# Reading the interface of a minibinder against a RelE/ParE family toxin

The starting design is a helical minibinder of 77 residues, set against a type II toxin-antitoxin system RelE/ParE family toxin from Streptomycetaceae. Every structure and binding outcome here is computed rather than measured.

Target sequence: MSYRVQSLWQVQQKIKSLSAEGQSAYASLTRSLASDPWHVGNPTRSKNIRISGFFELYEATFQIEETHVTVTIIEVR

Starting design: SEEAKRFAKNLSPSEVRILARTLGTYIRDMDPKEDNEEDSELAYYLIEILDEAVKIHPKFKKKFEKIKKKYEEKKAQ

A model of the two together, with the target as the first chain:
């Protein structure tokens, strides 16, 4: 079973500003999130909200919504 | 802030709903005794964006105000 991975527009703009290597690393992150987001990164205090590094010091914050089988990336910092 | 206004301007109604749910989940799981500055940064980020977003998408204003009230109640404990 595969999760739908989506991201907010501001996240998409941030990713576009990265090098080709950074964008490739992000794409790899999204494939992992689609496959099994519960094994990606570490939870915040909310088990459904997790943070994962993917390139250099950049981190993505994402929320898993089981009811919609969806992962939404809400911030890249 | 101007960045929050720009972010909010580019949110669809679905995305506003997602961010409100994310904030609500994070506040629900908040423990005032264990809270620290890093744990609060996500909440502040989302609140700043949602303050602007509900001006554009007023149908979410009531839900957002309820979430903010819950946040203030927890901080007062």
């Amino acid at each position: 079973m595969s999760y739908r991975v989506q991201s907010l527009w501001q996240v998409q703009q941030k990713i576009k500003s990265l090098s080709a290597e950074g964008q490739s690393a992000y794409a790899s992150l999204t494939r992992s999130l689609a496959s099994d987001p519960w094994h990606v990164g570490n939870p915040t205090r909310s088990k459904n909200i997790r943070i994962s590094g993917f390139f250099e010091l950049y981190e993505a914050t994402f929320q898993i919504e089981e009811t919609h089988v969806t992962v939404t990336i809400i911030e890249v910092r | 802030s101007e960045e929050a206004k720009r972010f909010a301007k580019n949110l669809s109604p679905s995305e506003v709903r997602i961010l409100a749910r994310t904030l609500g989940t994070y506040i629900r799981d908040m423990d005032p005794k264990e809270d620290n500055e890093e744990d609060s940064e996500l909440a502040y980020y989302l609140i700043e964006i949602l303050d602007e977003a509900v001006k554009i998408h007023p149908k979410f204003k009531k839900k957002f105000e309820k979430i903010k009230k819950k946040y203030e109640e927890k901080k007062a404990q």

The binder's first helix lies against target L8, W9 and Q10. Its second crosses the target's strands, placing I18 on target T72 and T22 on target Q63. The following loop offers D35 and D39 to target R45, and the third helix reaches target T61, E75 and R77. All mutations are in the binder. Each candidate is built on and compared with the current lead, initially this design.

## 1. T22Y/T25S

Q: How does T22Y/T25S compare with the current lead in affinity?

A: It is predicted to fall short. In helix 2, T22 packs against and hydrogen-bonds to target Q63, while T25 makes a backbone hydrogen bond to target S46. The candidate cannot be placed reliably, so its contacts are unknown. Tyrosine may be too bulky here, but either mutation could be responsible.

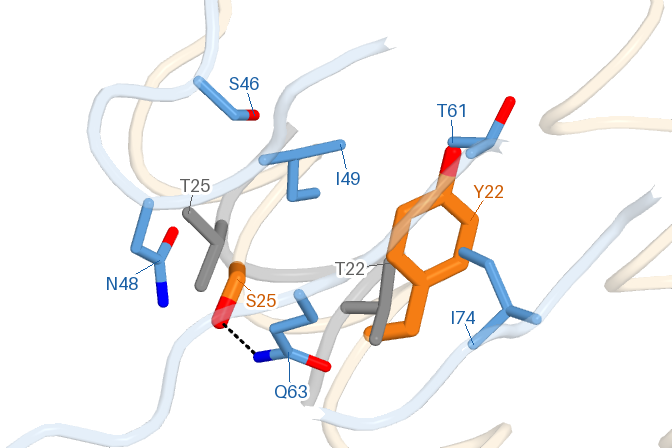
T22Y/T25S, with old side chains in gray, new ones in orange, and target residues including S46 and Q63 in blue. Here and below, any dashes link polar atoms that lie close in one sampled model; some don't hold up in repeat predictions, and the text doesn't count them.

## 2. I18N

Q: Does the I18N candidate bind more tightly or more loosely?

A: More loosely, by prediction. I18 in helix 2 rests on target T72, and with asparagine no dependable pose emerges. A polar amide is probably a poor substitute for that hydrophobic packing.

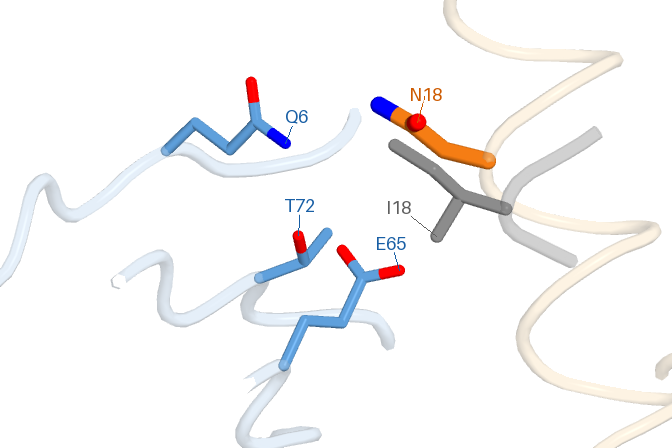
I18N with target Q6, E65 and T72.

## 3. Y45V

Q: Would Y45V be expected to raise or lower binding?

A: Lower it, most likely. The binder's Y45, in helix 3, lies against target E75. The valine candidate's placement is uncertain, but so short a side chain plausibly cannot span the gap that the ring fills.

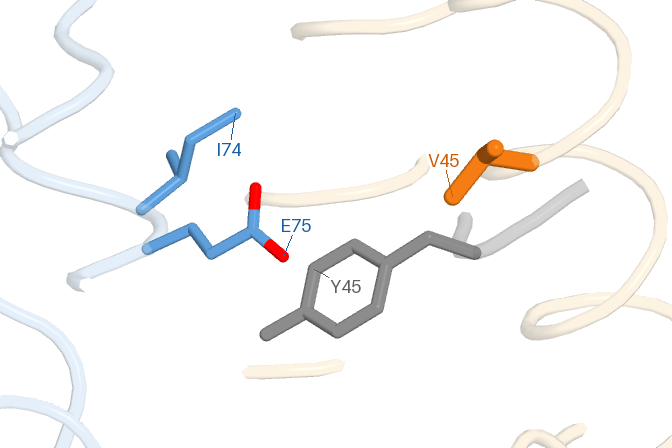
Y45V with target I74 and E75.

## 4. S40D

Q: S40D: good idea or bad idea for binding?

A: Good idea; predicted affinity rises sharply. In the loop before helix 3, serine has no lasting partner, whereas aspartate forms a salt bridge with target R45. Y26 gains a backbone hydrogen bond to that arginine, R6 and F7 settle against target W9, and F7 leaves target L8. Pairing the charges may steady the whole binder. This candidate becomes the current lead.

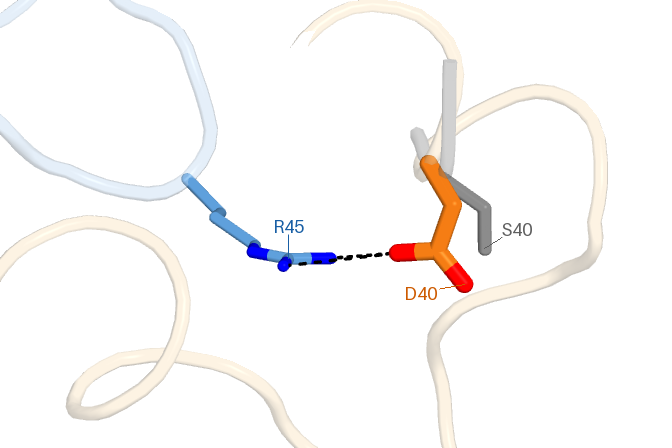
S40D with target R45.

## 5. I47M/K75R

Q: Where does I47M/K75R stand against the current lead?

A: Far below it in predicted affinity. Position 47 in helix 3 has no regular target contact with either side chain. In helix 4, K75 has none either, but R75 brings its positive charge near target R45. R6 and F7 lose target W9, and Y45 loses a hydrogen bond to target Q10. Repulsion is a reasonable suspect, though K75R is not tested alone.

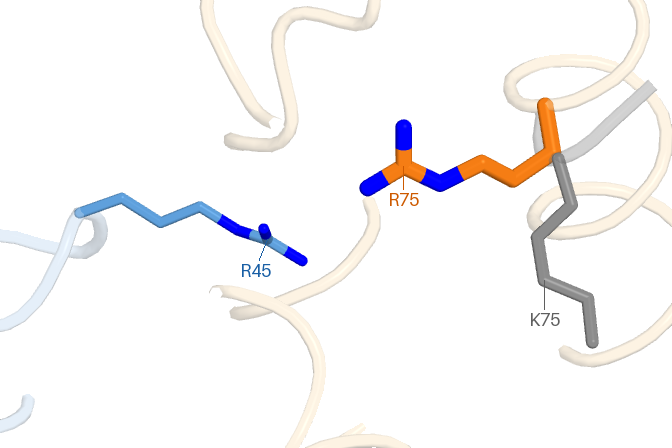
K75R with target R45.

## 6. D40G

Q: Does D40G tighten or loosen the hold on the target?

A: It loosens the modelled hold greatly. Glycine gives up the salt bridge to target R45. Y26's backbone bond to that arginine goes too, as does the packing of R6 and F7 on target W9. These contacts arrive and depart with the aspartate, suggesting that it supports them.

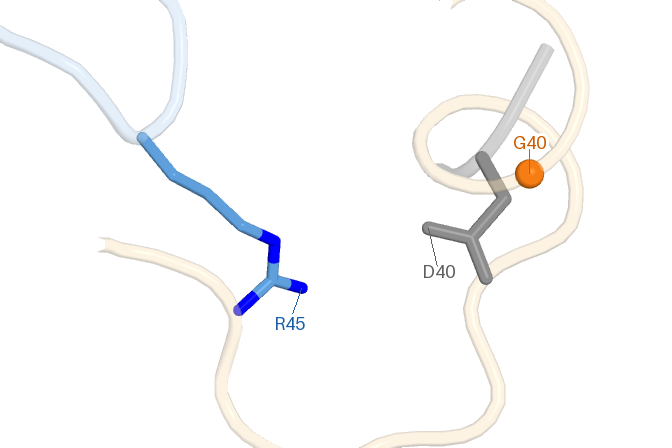
D40G with target R45.

## 7. F7I/I49L

Q: Should we expect F7I/I49L to raise or lower binding?

A: Raise it considerably, the prediction says. In helix 1, isoleucine covers target W9 and Q10 as phenylalanine does, while binder position 49, in helix 3, only grazes target Q10 before and after. What is new is a hydrogen bond from E15 to the backbone of target W9. The smaller I7 may allow closer seating, but the credit cannot be divided. Both mutations join S40D in the current lead.

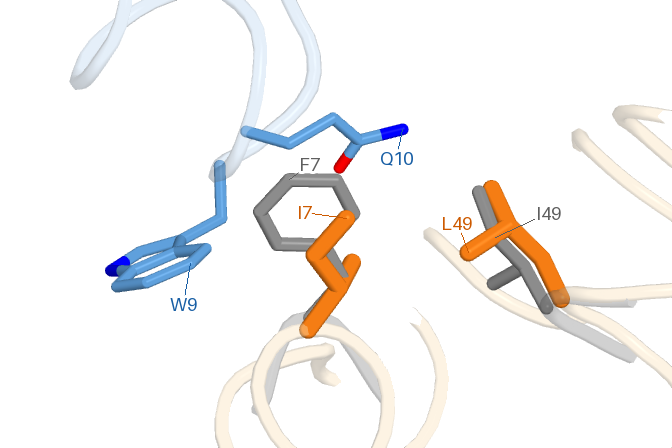
F7I/I49L with target W9 and Q10.

## 8. R21Y/L42W

Q: Is R21Y/L42W a good or a bad move?

A: Bad; computed binding drops. In helix 2, Y21 trades a salt bridge with target E65 for packing on target Q63 and E65. In helix 3, W42 keeps leucine's contact with target T61 and adds target I74. Although R17 takes over the lost bridge, D40 and E41 lose theirs to target R45 and R77. The added aromatic surface apparently fails to compensate.

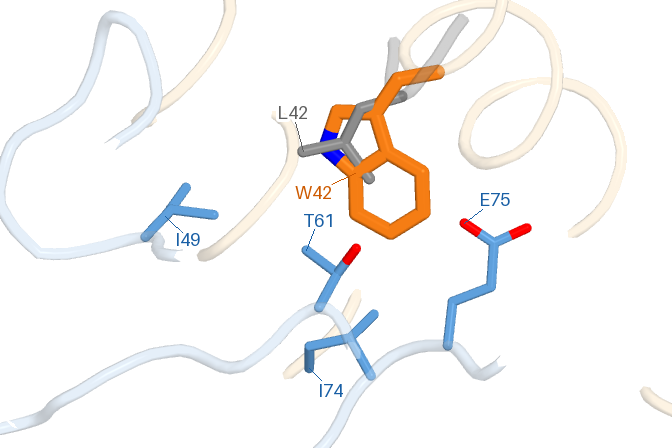
L42W with target I49, T61, I74 and E75.

## 9. Y45M/L49P

Q: How does Y45M/L49P measure up to the current lead?

A: It is predicted to fall far short. Y45 hydrogen-bonds to target Q10 and the backbone of target I74, and lies against target I74 and E75. Methionine, lacking both ring and hydroxyl, keeps only the last contact. P49 loses leucine's light touch on target Q10 and may distort helix 3. D39 now pairs with target R45, but D35 and D40 no longer do.

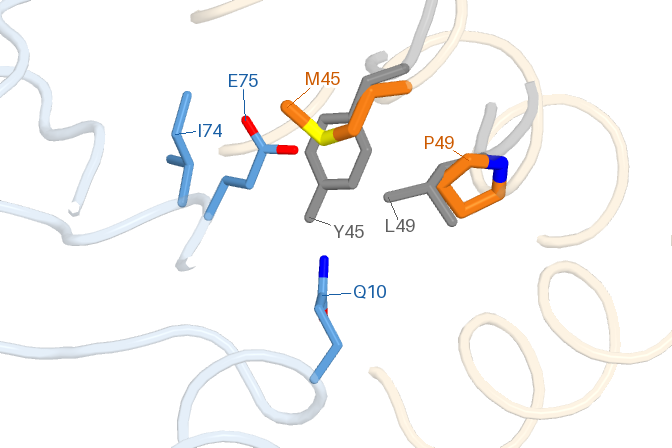
Y45M/L49P with target Q10, I74 and E75.

## 10. I7L/Y26E

Q: Is binding tighter or looser with I7L/Y26E?

A: Looser, as modelled. L7 keeps target Q10 but loses target W9, as does R6. In helix 2, E26 stays on target I49 and exchanges tyrosine's packing and backbone bond with target R45 for a salt bridge. It also bonds to target S46, which D29 ceases to do. Despite further hydrogen bonds nearby, the lost packing may outweigh the polar gains.

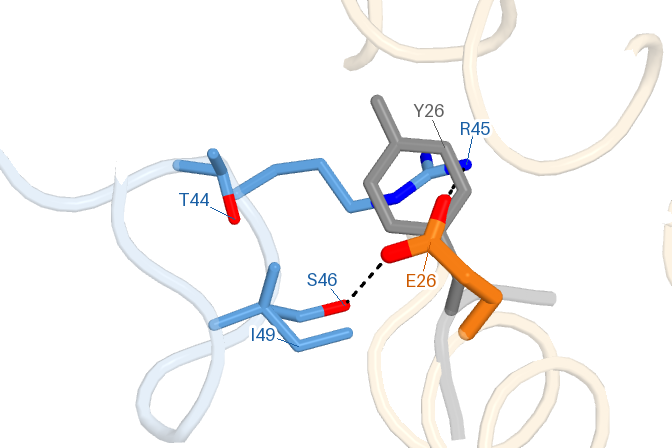
Y26E with target T44, R45, S46 and I49.

## 11. R6K/I7L

Q: Which way would R6K/I7L be expected to move affinity?

A: Down, most likely. R6 in helix 1 lies on target W9, and lysine does not hold that contact. L7 still meets target W9 and Q10, and T22 picks up target I49. Arginine's flat guanidinium group may suit the indole ring better, though the leucine could also explain the drop.

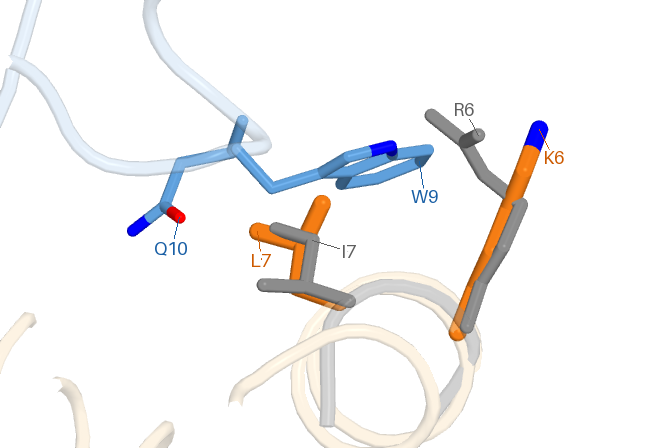
R6K/I7L with target W9 and Q10.

## 12. D40P/Y45W

Q: D40P/Y45W: help or harm?

A: Harm; predicted binding falls steeply. Proline removes the loop's salt bridge from position 40 to target R45, and D35 and Y26 lose their bonds to that arginine. W45 merely brushes target E75, with neither of tyrosine's hydrogen bonds. An aromatic ring alone seems insufficient to preserve those contacts, but both sites could contribute to the fall.

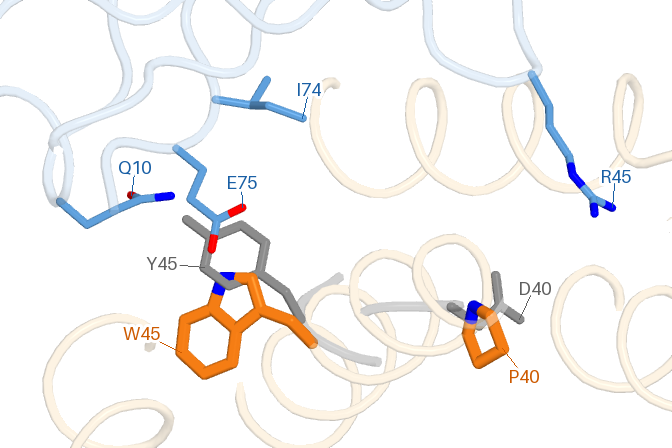
D40P/Y45W with target Q10, R45, I74 and E75.

## 13. I27V/L42Y

Q: How does the affinity of I27V/L42Y compare with the current lead's?

A: It is computed to be much lower. V27 in helix 2 loses isoleucine's faint contact with target R45, while Y42 sits on target T61 as leucine does. These small local changes explain little. However, Y26, D35 and D40 all lose bonds to target R45, so one or both mutations may shift the binder around it.

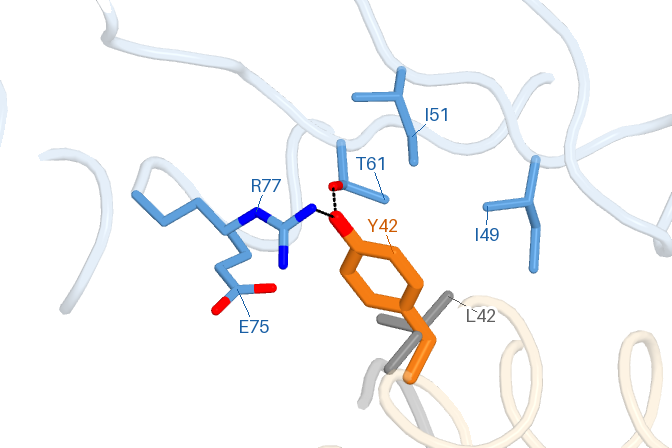
L42Y with target I49, I51, T61, E75 and R77.

## 14. D40W

Q: Does D40W make for a tighter or a looser complex?

A: A looser one, by prediction. Tryptophan finds no stable partner to replace the salt bridge with target R45. R6 also leaves target W9, T25 leaves target I49, and Y26 loses its backbone bond. Bulk, it seems, cannot stand in for negative charge in this loop.

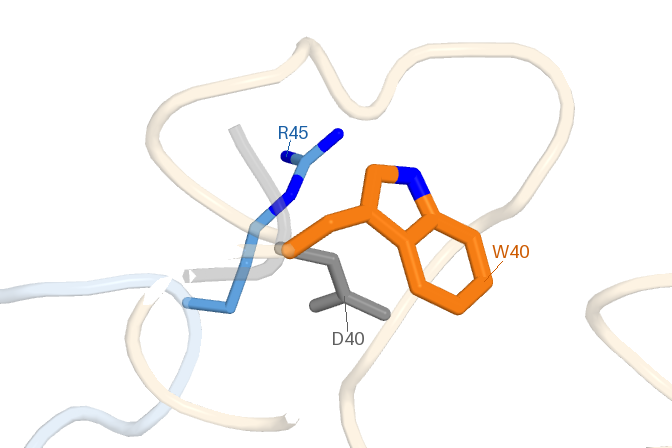
D40W with target R45.

## 15. D29L/E41D

Q: Would D29L/E41D be expected to strengthen or weaken binding?

A: Weaken it greatly, most likely. At the end of helix 2, L29 touches target S46 and N48 but cannot make aspartate's hydrogen bond to the serine. In helix 3, D41 keeps glutamate's charge yet loses the salt bridge to target R77, probably because it is one carbon shorter. D39 gains contacts with target R45 as D35 and Y26 lose bonds to it. Neither mutation can be singled out.

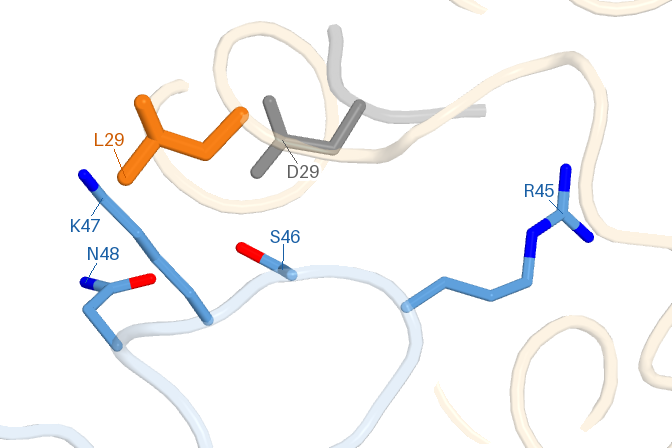
D29L with target R45, S46, K47 and N48.

## 16. T22N

Q: T22N: good idea or bad?

A: Bad; modelled binding drops heavily. Threonine both packs against and hydrogen-bonds to target Q63, whereas asparagine yields no trustworthy pose. Since asparagine can also form hydrogen bonds, threonine's compact, branched shape may be what matters, which would fit the earlier tyrosine candidate too.

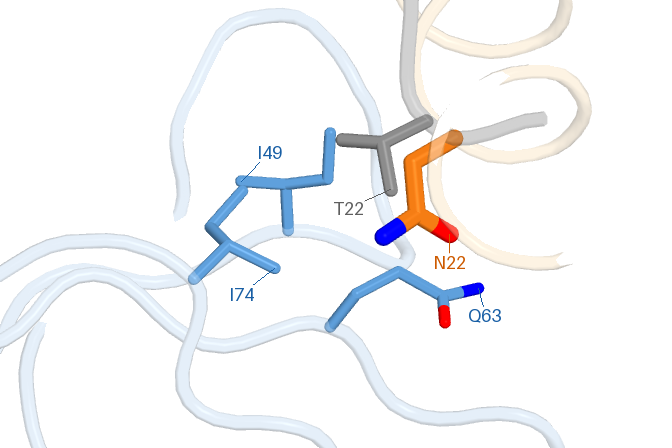
T22N with target I49, Q63 and I74.

## 17. I7L

Q: How does I7L alone compare with the current lead?

A: It is predicted to trail by a wide margin. Isoleucine packs against target W9 and Q10, while leucine only skims them. R6 loses target W9, and Y45 loses its bond to the backbone of target I74. The two side chains are isomers, so branching probably decides the fit. Both earlier I7L candidates also fall short, though the contacts do not clearly explain their milder losses.

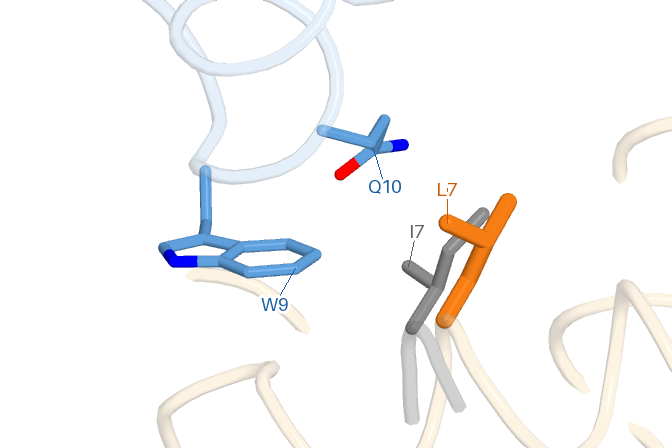
I7L with target W9 and Q10.

## 18. K63T

Q: Does the K63T candidate bind more tightly or more loosely?

A: Neither; it is predicted to bind about as well. Neither lysine nor threonine engages the target from this position in helix 4, which probably explains the tolerance. The current lead keeps K63.

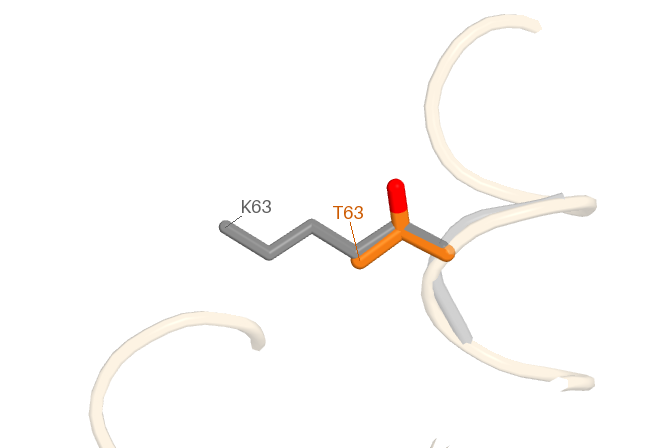
K63T, with no target residue near enough to draw.

## 19. D35A

Q: Should D35A raise or lower binding?

A: Neither; expected binding stays about level. Alanine gives up this loop position's packing and salt bridge with target R45. Y26 loses its backbone bond and T25 leaves target I49, but hydrogen bonds appear from T25 to target Q63, D29 to target N48, and E34's backbone to target R45. These may compensate, with D40 still supplying charge. The mutation is not carried forward.

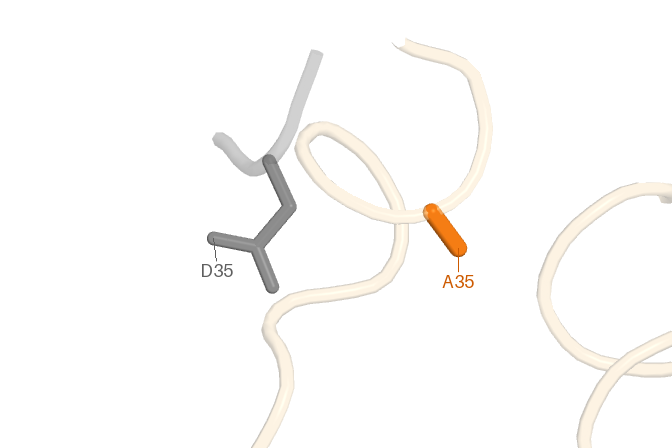
D35A, with the old binder laid onto the new pose and no target residue near enough to draw.

## The overall best and what the target wants

The best design is F7I/S40D/I49L, from candidate 7. It ranks far above the start in predicted binding, and its interface is modelled with confidence.

Final sequence: SEEAKRIAKNLSPSEVRILARTLGTYIRDMDPKEDNEEDDELAYYLIELLDEAVKIHPKFKKKFEKIKKKYEEKKAQ

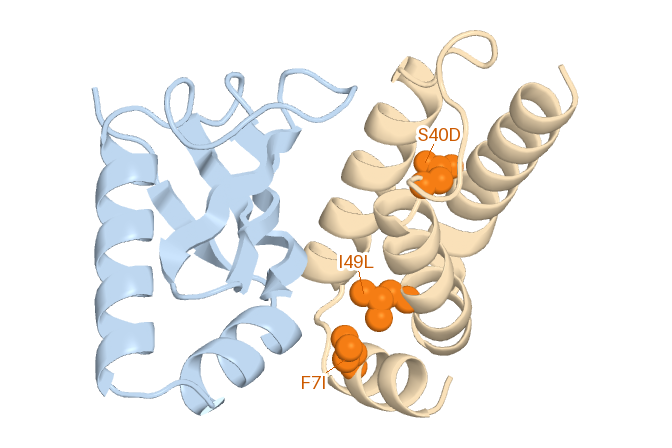
The final complex, with the target pale blue, the binder pale orange, and side chains that differ from the start as orange spheres.

The predictions favor aspartate at binder position 40, paired with target R45. Y26, D29, M30 and D35 also surround that arginine, although D35's salt bridge appears dispensable. At target W9 and Q10, they favor isoleucine over leucine at position 7, with R6 and N10 against the tryptophan and E15 bonded to its backbone.

Across the target's strands, they favor hydrophobic I18 on target T72, compact and polar T22 on target Q63, and Y45, which combines packing on target I74 and E75 with hydrogen bonding. Paired mutations suggest, less firmly, keeping R21 and E41 for salt bridges to target E65 and R77, D29 for its bond to target S46, and leucine rather than an aromatic at position 42.

They disfavor an uncharged residue at position 40 and asparagine at 18 or 22, and probably also proline within helix 3 and positive charge near target R45. Even a conservative swap deserves caution at this interface, where shape and reach appear to matter alongside chemical class.